A minibinder against a mycobacterial DUF3303 protein

A phenylalanine stands out from one helix of our target, a DUF3303 domain-containing protein from Mycobacteriaceae. Beside its ring runs a strand with backbone available for hydrogen bonding, and farther out lie polar and charged side chains.

Here is the target: MKYLVQWTLEPEGTRAAAKRFLQTGGKPPDGVTQLGRWFGLNGSGCSVVEAADPKGVFSLVSEWQEFMQISATPVLEDDEAGEILAKLYG

And here is our starting minibinder, 90 residues long: SELDFDVDELTVEEMKRKLRVMRRVVKERLDEGSMPYKFLIIAIDFILDLHDFYMEKKGNMSEKQRRNMVAWMRQFLRDALELLKEVLAQ

All the structures and binding changes we discuss come from computational prediction, and none is measured.

The binder's second helix sets Phe46, Asp49, Leu50 and Phe53 around that ring, target Phe58. Its third helix brings Trp72 between the ring and the strand, along with polar residues that meet target Gln65 and Glu66. We build each variant on the best design so far, the incumbent, and compare the two.

We begin with M35L in the second helix and N68T in the third. The predicted effect is strongly negative. Binder Met35 lies against target Glu80, Glu83 and Ile84, while binder Asn68 hydrogen bonds to the backbone of target Gln65. The replacements may lack the reach, but the variant cannot be placed reliably, and we cannot divide the blame.

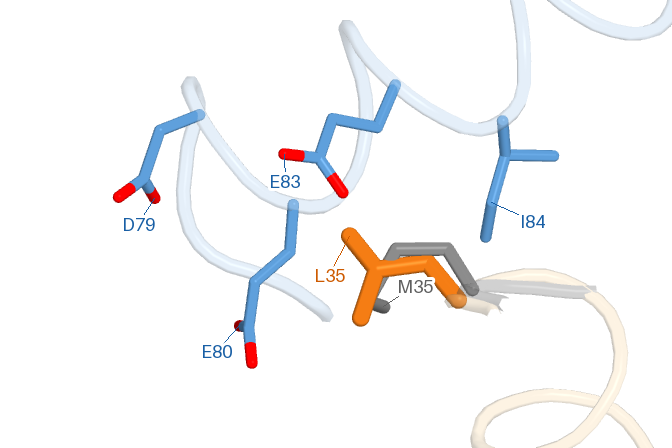
M35L near target Glu80, Glu83 and Ile84, with the old side chain gray, the new one orange and target residues blue. The close-ups each come from a single predicted structure, whose polar contacts are dashed; the text follows the consensus of the predictions, so the two can differ.

Next come K64I and W72V in the third helix, and the modelled interaction gets much weaker. Binder Lys64 forms a salt bridge with target Glu10. Binder Trp72 touches target Phe58, Val61 and Ser71 and hydrogen bonds to the backbone of Ala72. No dependable pose emerges, but neither hydrocarbon replacement could supply those polar links.

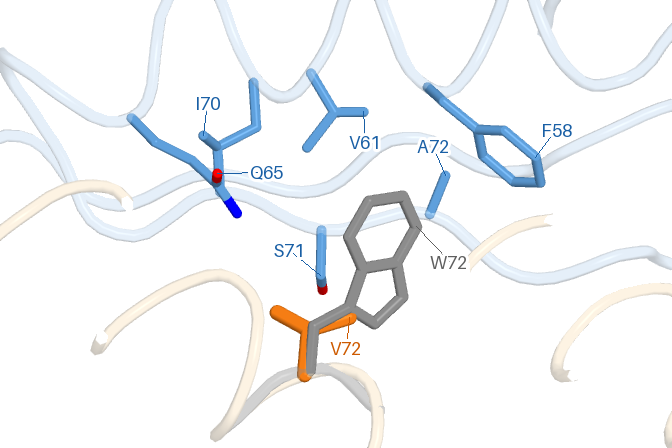
W72V laid onto the earlier design's pose, near target Phe58, Val61 and Ala72.

Q65L, also in the third helix, is predicted to impair binding severely. Binder Gln65 hydrogen bonds to the backbone of target Ser62 and rests against target Gln65 and Glu66. Leucine is similar in size, so the missing amide is a likely cause, though its placement is uncertain.

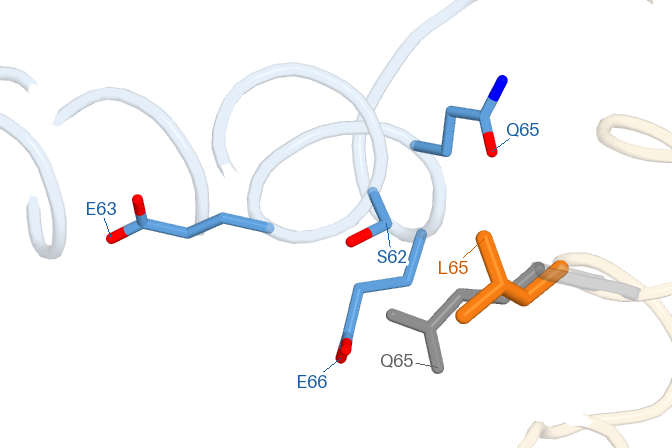
Q65L beside target Ser62, Gln65 and Glu66.

With W72Q alone, the predicted effect is negative. Glutamine can donate a hydrogen bond, but has no broad ring to lay against target Phe58 and Val61. Lacking a trustworthy pose, we can only infer that a donor is not enough.

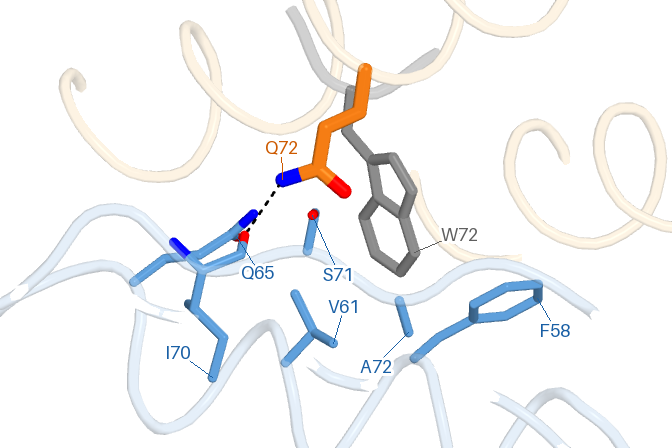
W72Q among target Phe58, Val61, Ser71 and Ala72.

L50V, in the second helix, makes the modelled interaction weaker. Binder Leu50 leans on target Phe58, and the shorter valine may not reach it, although the new geometry is unresolved.

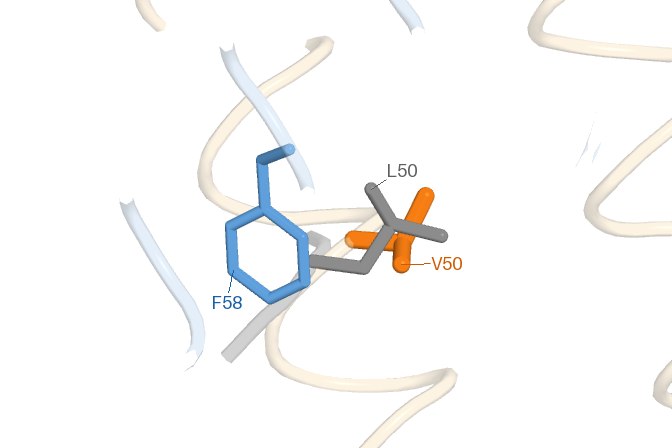
L50V next to target Phe58.

W72H is predicted to impair binding greatly. Histidine offers both an aromatic ring and a donor, yet the binder finds no convincing position. Perhaps the smaller ring cannot span from target Phe58 to the Ala72 backbone as tryptophan does.

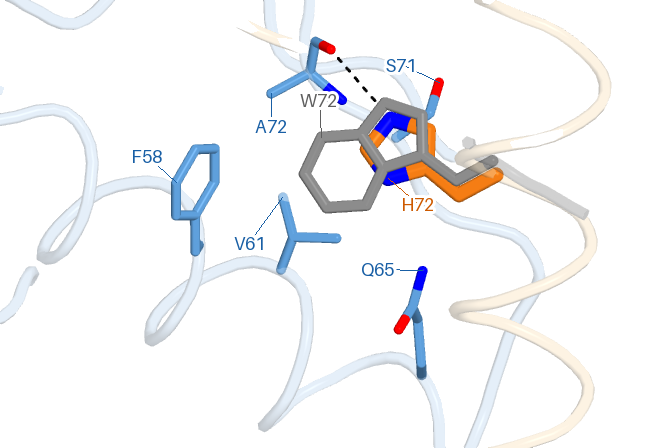
W72H with target Phe58, Val61 and Ala72.

For L83E, in the third helix, the predicted effect is roughly neutral. Binder Leu83 only grazes target Leu88, and the glutamate makes no lasting contact, so little seems to be at stake. The starting design remains the incumbent.

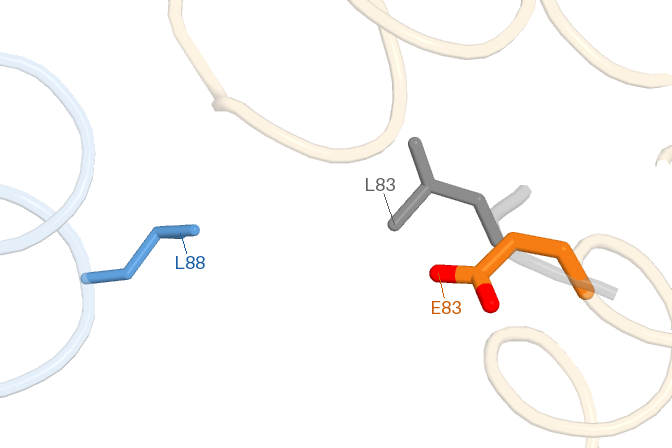
L83E near target Leu88.

Pair W72M with L77M in the same helix, and the modelled interaction gets far weaker. Binder Leu77 has no stable target contact, whereas methionine at 72 gives up tryptophan's ring and donor. That makes position 72 the likelier cause, but with two mutations and no reliable structure, we cannot settle it.

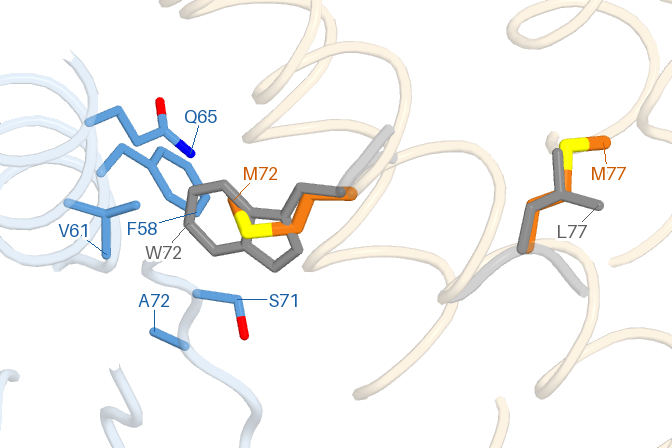
W72M and L77M, with target Phe58, Val61 and Ala72.

S34T, in the loop before the second helix, is predicted to improve binding. Neither serine nor threonine holds a contact with the target, although neighbouring binder Met35 now reaches target Leu76. The branched threonine may steady the loop, but its own contacts offer no explanation. This variant becomes the incumbent.

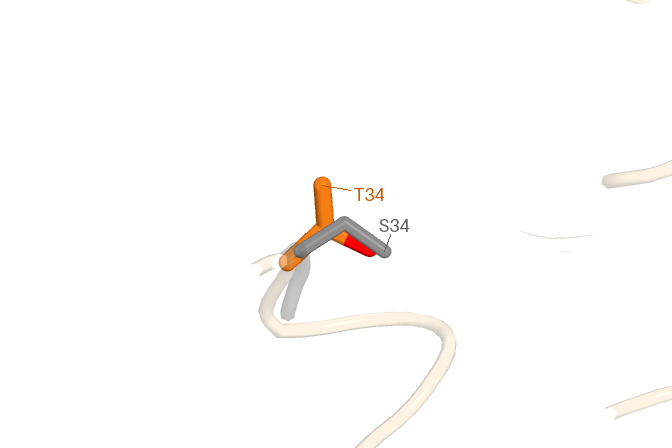
S34T, with no target residue close enough to draw.

S62G, in the loop before the third helix, leaves the modelled interaction about as strong. Binder Ser62's hydrogen bond to target Glu66 goes, as does binder Lys64's bond to that residue's backbone. Binder Phe53 gains contact with target Ser62, which may compensate. We keep the serine.

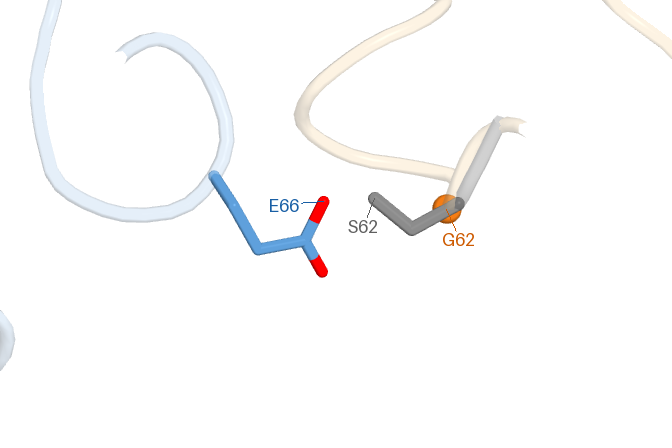
S62G beside target Glu66.

Combining N68R with W72M has a negative predicted effect. Binder Arg68 forms a salt bridge with target Glu10 and bonds to the backbones of target Gln65 and Met68, but binder Lys64 loses its own bridge to Glu10. Binder Met72 still touches target Val61 and Ser71 while giving up Phe58 and Ala72. Amid other shifts in packing, the new polar links apparently fail to cover the losses.

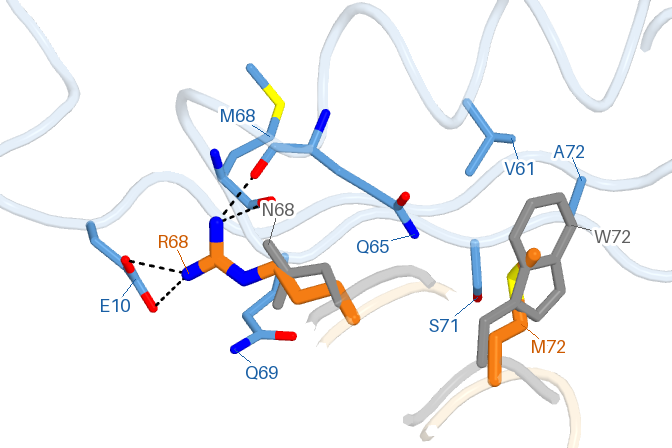
N68R and W72M among target Glu10, Val61, Gln65, Met68 and Ser71.

K64H and M69Q, both in the third helix, are together predicted to impair binding sharply. Histidine, shorter and mostly uncharged, is a poor substitute for lysine opposite target Glu10, and glutamine makes the packing against target Gln65 more polar. Either could matter, and the variant's arrangement is unclear.

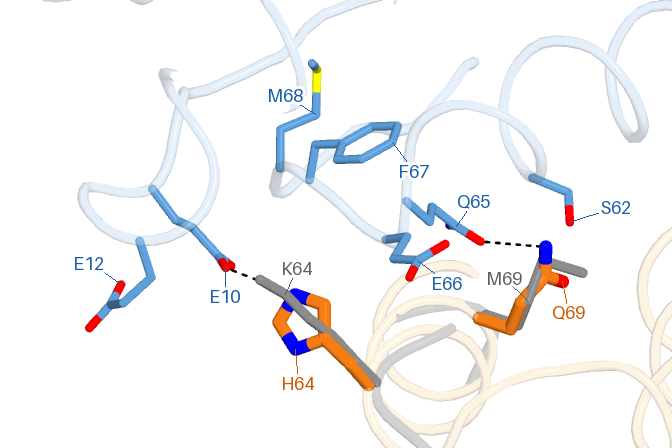
K64H and M69Q near target Glu10, Gln65 and Glu66.

With I42F in the second helix and W72Y in the third, the modelled interaction gets weaker. Binder Phe42 meets target Met1 and Pro74, just as isoleucine does. Binder Tyr72 preserves the hydrogen bond to target Ala72 but loses target Phe58. This fits a need for tryptophan's breadth, though the added bulk at 42 may contribute.

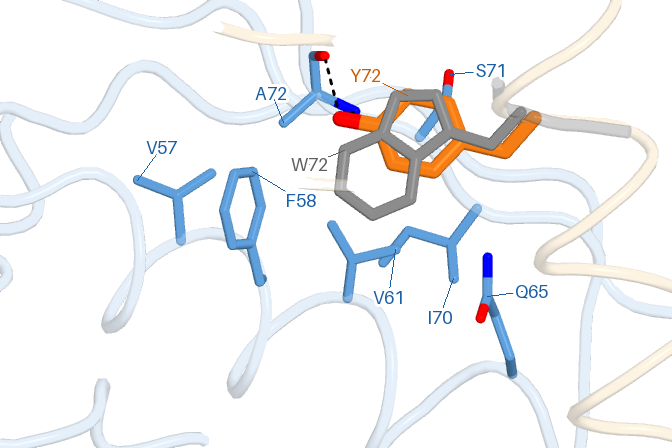
W72Y among target Phe58, Val61, Ser71 and Ala72.

Now take L50H with F53M, in the second helix. The predicted effect is heavily negative. Both original residues touch target Phe58, and binder Phe53 also meets target Lys55 and Ser59. A polar histidine and a flexible methionine plausibly loosen this hydrophobic cover, though we have no firm pose to check.

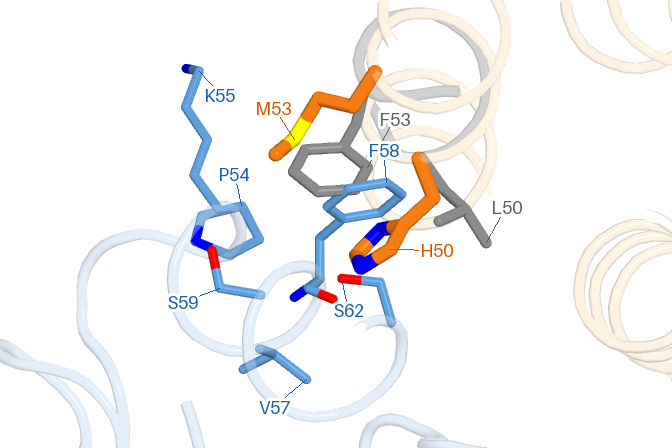
L50H and F53M around target Lys55, Phe58 and Ser59.

L50F together with E86W makes the modelled interaction much weaker. Phenylalanine at 50 may crowd target Phe58, while tryptophan adds bulk late in the third helix, where binder Glu86 merely brushes target Leu88. The complex is too uncertain to tell which matters.

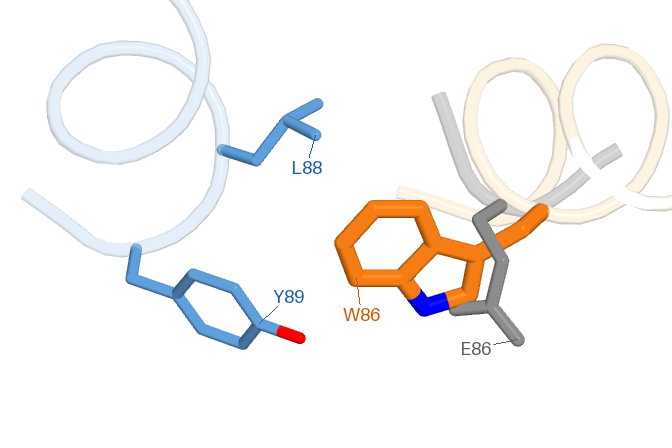
E86W near target Leu88 and Tyr89.

P36A in the second helix and F76E in the third are predicted to improve binding greatly. Binder Pro36 rests on target Ile84 and Lys87, which alanine only skims. Binder Phe76 lies against target Thr73 and Pro74, whereas glutamate keeps the Thr73 contact and adds a hydrogen bond to it. A polar partner may suit that threonine, and alanine may let the helix settle differently, but neither mutation is tested alone. Both enter the incumbent, even though binder Met35 lets go of target Leu76.

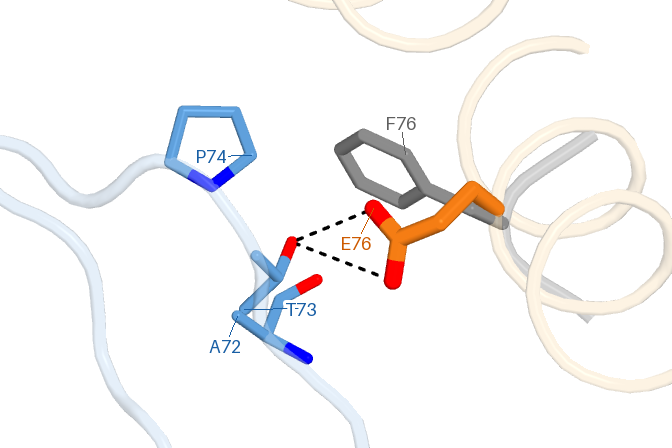
F76E beside target Ala72, Thr73 and Pro74.

Q90H, at the binder's C terminus, has an essentially neutral predicted effect. Histidine keeps glutamine's contact with target Leu88 and adds a hydrogen bond to its backbone, which may be worth little at a mobile chain end. We keep the glutamine.

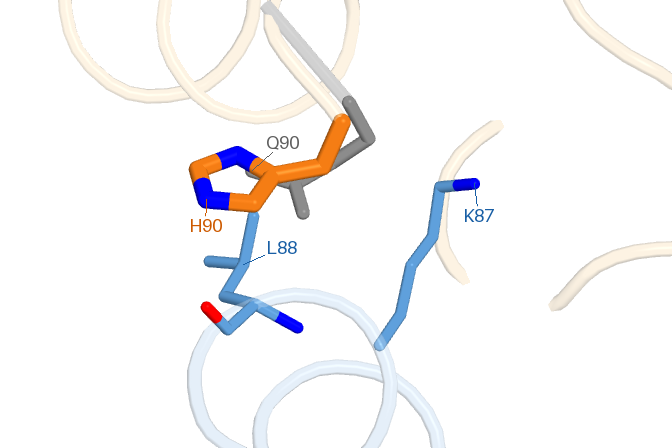
Q90H near target Lys87 and Leu88.

The best design overall carries S34T, P36A and F76E, and its modelled interaction is far stronger than that of the start.

Its sequence is: SELDFDVDELTVEEMKRKLRVMRRVVKERLDEGTMAYKFLIIAIDFILDLHDFYMEKKGNMSEKQRRNMVAWMRQELRDALELLKEVLAQ

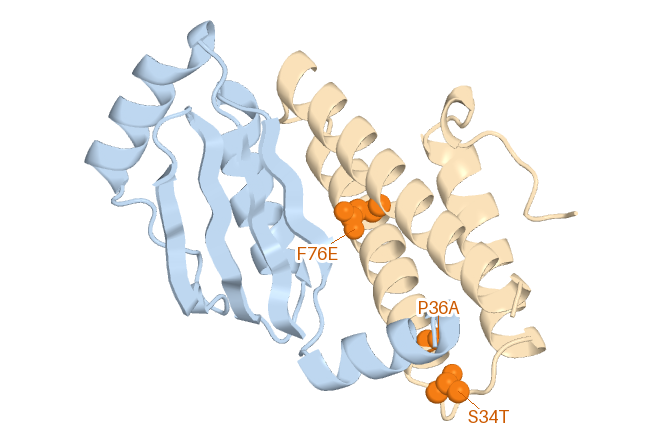
The final complex, with the target pale blue, the binder pale orange and side chains that differ from the start as orange spheres.

So what does this target want? The predictions favor hydrophobic cover for target Phe58 from binder Phe46, Leu50 and Phe53, with leucine preferred to valine at 50. Binder Met35, Phe39 and Ile42 extend that surface toward target Pro74 and Ile84, although positions 39 and 46 go untested. The most consistent preference is for tryptophan at binder position 72, the one residue seen there to touch target Phe58 while bonding to the strand's backbone.

Around this core, the predictions favor polar partners on the binder: glutamine at 65 and, on the evidence of paired mutations, lysine at 64 and asparagine at 68. They also favor threonine at 34, and alanine at 36 together with glutamate at 76. They argue against shrinking binder Trp72, removing the amide of binder Gln65 or disturbing the cover over target Phe58, and they show little response to the mutations tried at binder positions 62, 83 and 90.